User: What chemical problem does this thioredoxin family protein from Methyloversatilis discipulorum pose for a nanobody?

Target: MSLTVLCLCAEWCGTCRDFQTSFDEVSARRAADNCRWVDIEVHDELLARLDIEIESLPTLIILDDDGEVRFAGPIAPFLDVAMRLCRTADEGVLLADPDDVLVSRAPALVSALTDG

Starting nanobody: EVQLVESGGGLVQPGGSLRLSCAASGVTFSDNTMGWFRQAPGKGREFVATHEIRRGAGRTNYADSVKGRFTISRDNAGNSVYLQMNSLRAEDTAVYYCLFVTPADPYTGIMKIYWGQGTQVTVSS

Modelled complex:
């Protein structure tokens, strides 16, 4: 199983800057997955077009290889938290709420980022 | 609960200046980020400037479109943020929103973003 893992963050956020090293380690440990650091200010027009509001940073989004959203929401900015979420998504036990706005918009966001 | 009160907006001619103020109340944090975003008619919310206090040190960040014209600053207590806007242009017309970002919660590790109600800045001949 190959996950797509997005971390949404901003340069003006010190917690984001600190977490980037941890997310780089997630990407290194999960080399078969597509792990993407997404600067929300670089992609502000796309986020607005998709009606996505980010109310906390970091925000993590995990899709499986079938395109199902396994997680979308704020996370504590620690390596072991992100790794645990990815493992739980691999095990097929992690269920995102389909009525959550971010969950419903996440597939379109991933598609736009990979097709560009 | 953090409450944000913005002031200083208004009507000004191109080339003019305005100074925006925002006061945070309800909590006191040693670390936090305060700053300004803006929203022009028909556009999404755009980053303008932030002032981060972290471990006793300040860090500023500016959007390229405002560098050299806008200056962000804090009062001594760090609960108020100011935006000095010089050399204003028609494209600076927008509602300006103050933001406040809490430090990471020591329990959950999650930080929260609070927004003010906005103050209108209009730059027109």
């Amino acid at each position: 199983m190959s996950l797509t893992v997005l971390c949404l963050c901003a340069e003006w956020c010190g917690t984001c800057r600190d977490f980037q090293t941890s997310f780089d380690e997630v990407s290194a440990r999960r080399a078969a997955d597509n792990c993407r650091w997404v600067d929300i200010e670089v992609h502000d027009e796309l986020l607005a077009r998709l009606d996505i509001e980010i109310e906390s940073l970091p925000t993590l989004i995990i899709l499986d290889d079938d395109g199902e959203v396994r997680f979308a929401g704020p996370i504590a900015p620690f390596l072991d938290v992100a790794m645990r979420l990815c493992r739980t998504a691999d095990e097929g036990v992690l269920l995102a709420d389909p009525d959550d706005v971010l969950v419903s918009r996440a597939p379109a966001l991933v598609s736009a980022l990979t097709d560009g | 609960e953090v409450q944000l009160v913005e002031s200083g907006g208004g009507l000004v001619q191109p080339g003019g200046s305005l100074r925006l103020s925002c006061a945070a109340s309800g909590v006191t944090f040693s670390d936090n980020t305060m700053g300004w975003f803006r929203q022009a008619p028909g556009k999404g919310r755009e980053f303008v400037a932030t002032h981060e206090i972290r471990r006793g040190a300040g860090r500023t960040n500016y959007a390229d479109s405002v560098k050299g014209r806008f200056t962000i600053s804090r009062d001594n207590a760090g609960n108020s943020v100011y935006l000095q806007m010089n050399s204003l242009r028609a494209e600076d017309t927008a509602v300006y929103y103050c933001l406040f970002v809490t430090p990471a919660d020591p329990y959950t590790g999650i930080m929260k973003i609070y927004w003010g109600q906005g103050t209108q800045v209009t730059v027109s001949s």

Reply: The site mixes greasy and charged surfaces. The target's W12 and L57 offer nonpolar packing, while its R17, D18, E41 and E55 are costly to bury without polar partners. Numbering runs sequentially along each chain, rather than by an antibody scheme. All structures and binding changes here are computed, with none measured in the lab.

User: What does K112R in the nanobody's CDR3 do?

Reply: Predicted affinity rises, making this the incumbent. Lysine only grazes the target's E55, and arginine grazes E55 and S56. The binder's I110 and M111 add packing on the target's I75 and S56, so the benefit may be indirect.

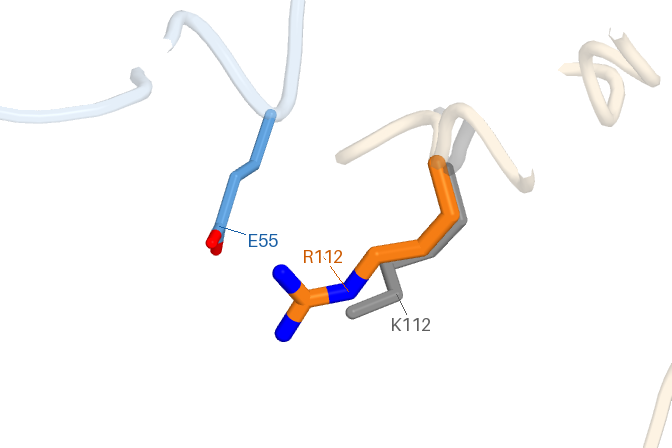
K112R near the target's E55, with the old side chain gray, the new one orange and target residues blue. Dashes in these pictures mark polar contacts in a single prediction; the text goes by what most predictions agree on, which may be fewer bonds.

User: And T33V, in CDR1?

Reply: It comes out behind in the prediction and is dropped. Valine reaches the target's W12, where threonine has no steady contact, but the binder's M111 stops packing on the target's S56. These contacts don't clearly explain the loss.

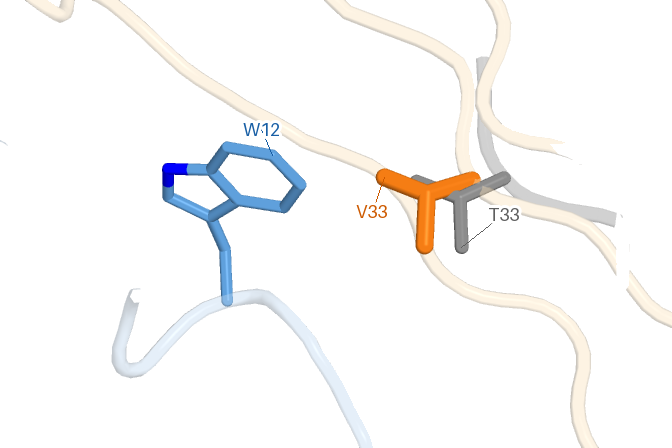
T33V beside the target's W12.

User: What about I113A in CDR3?

Reply: Computed binding goes down sharply, so isoleucine stays. It packs on the target's E55, and their backbones share a hydrogen bond. With alanine, no reliable pose emerges, suggesting that the larger side chain helps hold this pairing in place.

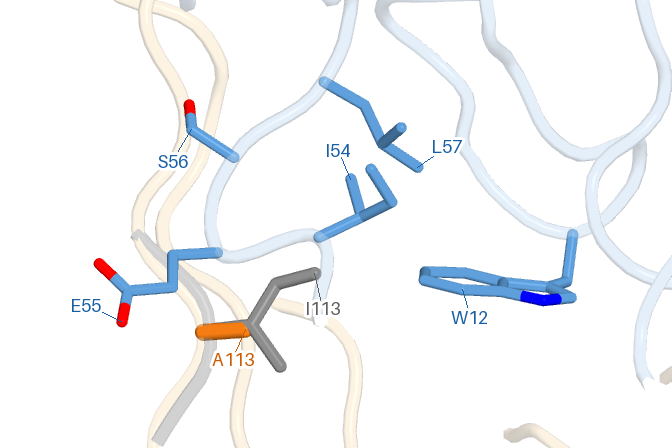
I113A laid onto the earlier pose, by the target's W12, E55 and L57.

User: How does M111D, also in CDR3, fare?

Reply: Predicted binding is greatly improved, and the variant takes over. Methionine packs on the target's S56 and L57, with a backbone hydrogen bond to S56. Aspartate instead packs on C13, hydrogen-bonds to T15 and pairs backbones with L57. The binder's I110 and I113 also gain packing, so the loop probably seats better.

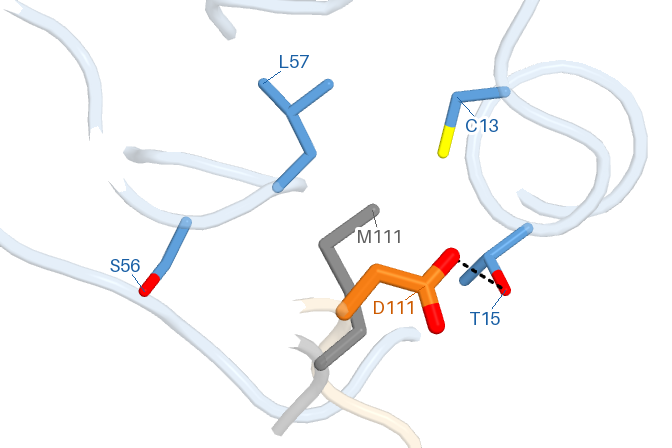
M111D among the target's C13, T15, S56 and L57.

User: What if CDR3 then takes V101A/D111M?

Reply: Computed binding goes up, and both replacements are kept. Alanine only brushes the target's W12, which valine packs against. Methionine resumes its earlier contacts, and the binder's framework R45 gains a salt bridge to the target's E53. Only V101A separates this variant from the K112R design it surpasses, so the smaller residue seems responsible, perhaps by easing crowding around W12.

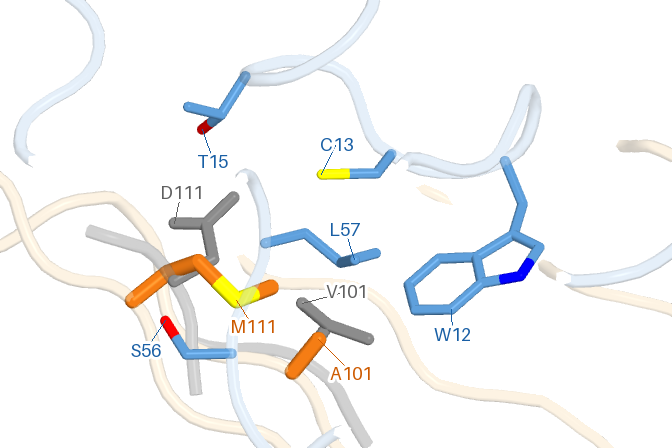
V101A/D111M with the target's W12, S56 and L57.

User: What happens with I113T?

Reply: Predicted affinity falls steeply, and the incumbent stands. Isoleucine now packs on the target's W12, E55 and L57, whereas threonine barely reaches V93 in a different pose. It is branched like isoleucine, but probably too small and polar for this patch.

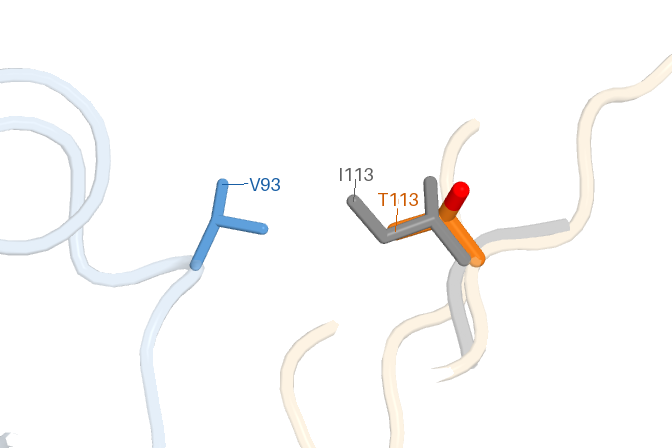
I113T near the target's V93, with the old binder laid onto the new pose.

User: And M111Y?

Reply: This comes out far behind in the prediction and is set aside. Methionine's contacts with the target's S56 and L57 vanish as the nanobody shifts, leaving tyrosine on L94. The rigid ring may not fit the loop as it currently sits.

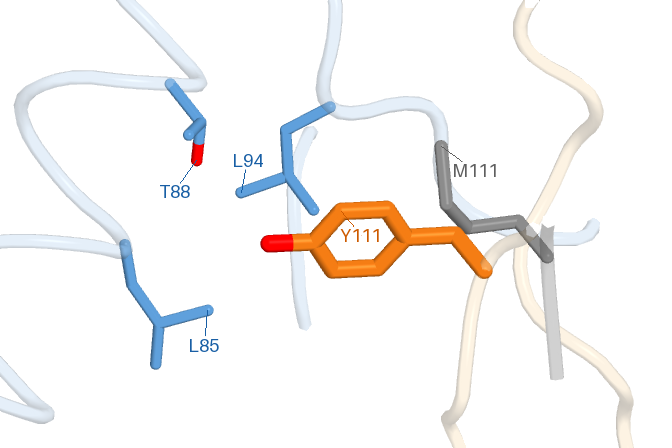
M111Y near the target's L85, T88 and L94, with the old binder laid onto the new pose.

User: Moving to CDR2, what does E52T do?

Reply: It is expected to hurt badly, so glutamate remains. That carboxylate forms a salt bridge with the target's R17 and accepts a hydrogen bond from the G14 backbone. Short, neutral threonine presumably cannot do both jobs, and the model finds no convincing pose.

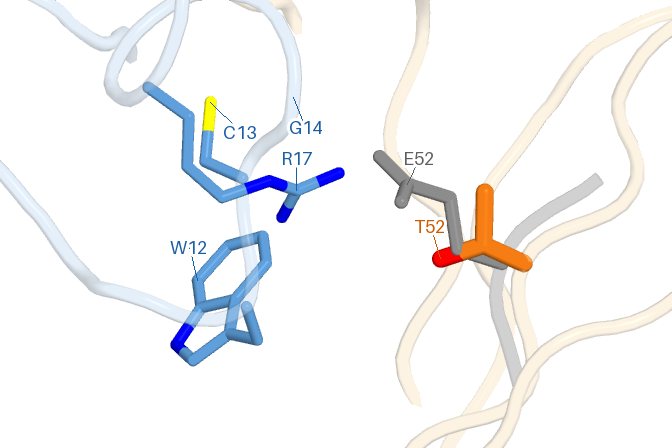
E52T laid onto the earlier pose, near the target's G14 and R17.

User: What about R55L/L99F, in CDR2 and CDR3?

Reply: Predicted binding is heavily reduced, and neither is kept. Leucine at 55 gives up arginine's salt bridge to the target's D18, while phenylalanine at 99 packs on W12, as leucine did. The binder's I113 loses W12, and its R45 loses E53. Lost charge or added bulk could be responsible; this variant cannot separate them.

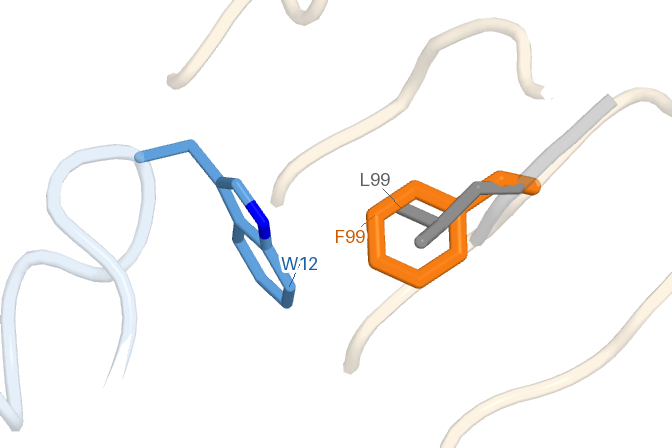
L99F against the target's W12.

User: How does T33V do on the present incumbent?

Reply: It comes out ahead in the prediction and is adopted. Threonine now packs on the target's W12, and valine keeps that contact with a wholly nonpolar side chain. The binder's R54 gains a hydrogen bond to the target's T15, and M111 trades S56 for C13. The reversal probably reflects V101A, the only sequence difference between the two attempts.

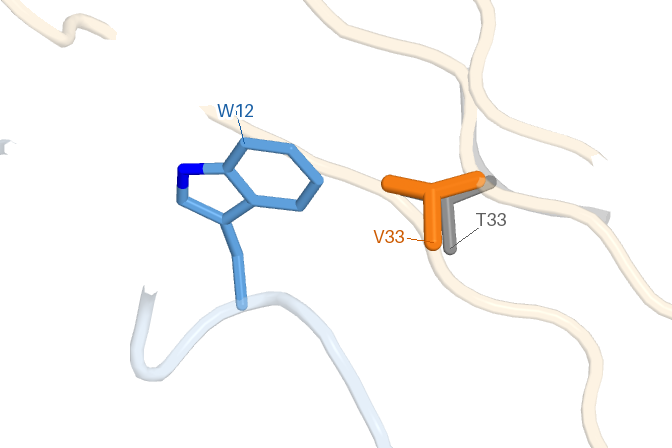
T33V with the target's W12.

User: And I110L in CDR3?

Reply: Predicted binding is essentially unchanged, so isoleucine stays. It covers the target's P74, I75 and A76, while leucine keeps only P74. The binder's T108 picks up the target's A76 and F78, which may compensate.

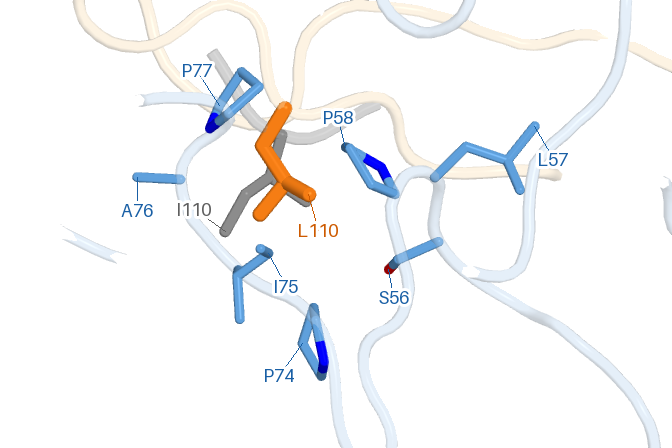
I110L by the target's P74, I75 and A76.

User: What does M111Y do in this background?

Reply: Computed binding holds about level, and methionine is retained. Tyrosine preserves the packing on the target's C13 and T15 and the backbone pairing with L57, though not the packing on L57. With T33V present, the loop apparently accommodates the ring.

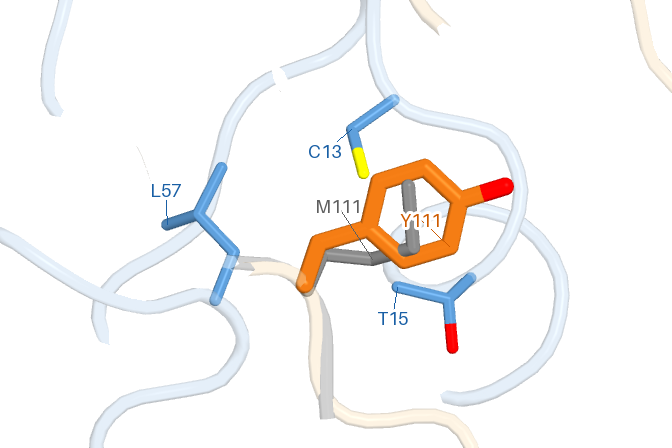
M111Y among the target's C13, T15 and L57.

User: What about A101D?

Reply: Predicted affinity falls a long way, so alanine remains. It now packs on the target's W12, which aspartate hardly touches, and the binder's R45 loses its bridge to the target's E53. A carboxylate in this nonpolar pocket probably sheds water with little in return.

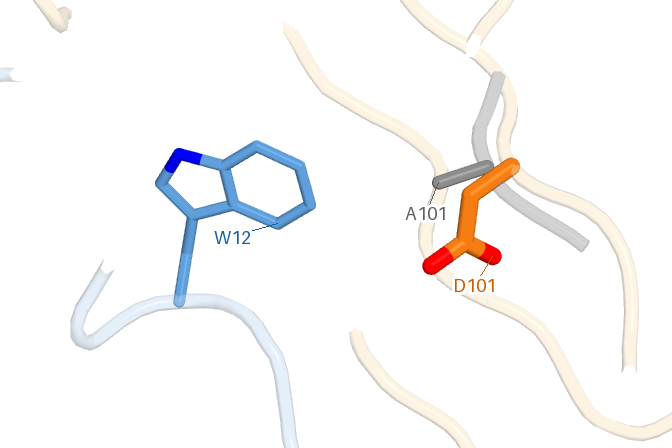
A101D beside the target's W12.

User: And E52L?

Reply: Computed binding drops sharply, and the variant is discarded. Glutamate's bonds to the target's G14 and R17 disappear, and leucine lands on T21, D24 and E25 in another pose. Together with threonine's result, this suggests the carboxylate matters more than bulk.

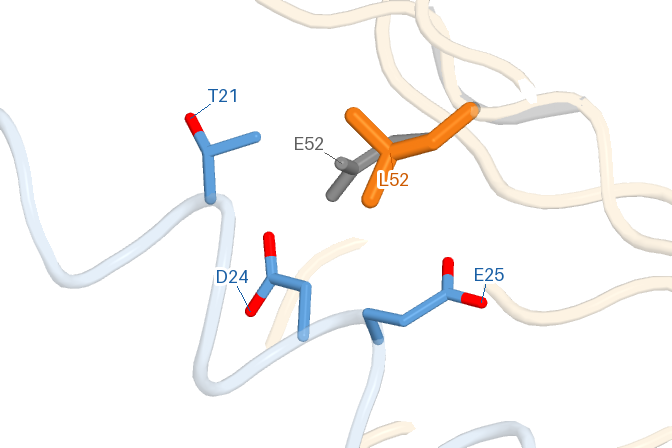
E52L near the target's T21, D24 and E25, with the old binder laid onto the new pose.

User: What does R55K in CDR2 do?

Reply: Predicted affinity hardly moves, and arginine stays. Lysine keeps the positive charge but only skims the target's D18, so that salt bridge seems dispensable.

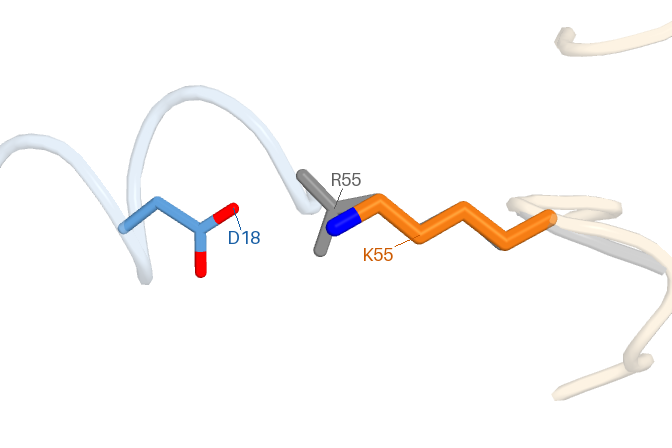
R55K near the target's D18.

User: Which design is best overall, and what does this target want?

Reply: The incumbent, carrying T33V/V101A/K112R, comes out far ahead of the start in the prediction, with a confidently modelled interface.

Final nanobody: EVQLVESGGGLVQPGGSLRLSCAASGVTFSDNVMGWFRQAPGKGREFVATHEIRRGAGRTNYADSVKGRFTISRDNAGNSVYLQMNSLRAEDTAVYYCLFATPADPYTGIMRIYWGQGTQVTVSS

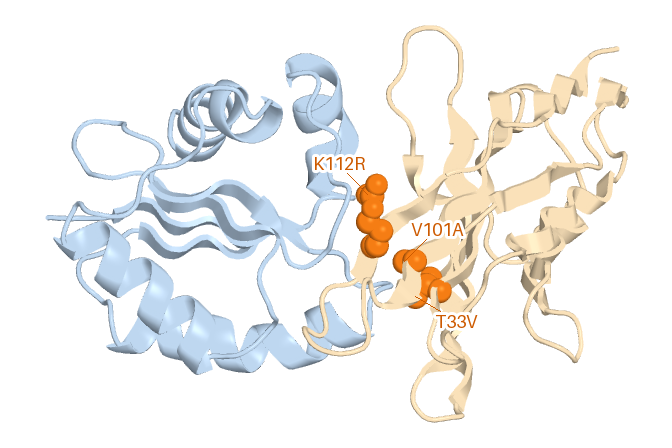
The final complex, with the target pale blue, the binder pale orange and the changed side chains as orange spheres.

The predictions favor a snug, largely nonpolar pocket for the target's W12, built from the binder's V33, F37, F47, T50, L99, A101 and I113. Small alanine suits position 101, and valine at 33 helps only alongside it. Binder position 113 needs a sizeable hydrophobic side chain, with its backbone paired to the target's E55. Position 111 is more adaptable, accepting methionine, aspartate or tyrosine depending on background, and 110 takes isoleucine or leucine over the target's P74.

Around that core, the predictions favor binder glutamate at 52, facing the target's G14 and R17. Binder arginines at 45, 54 and 112 meet the target's E53, D18 and E55, while 55 tolerates either arginine or lysine. They argue against removing the carboxylate at 52, shrinking 113, placing an acid at 101, or combining R55L with L99F.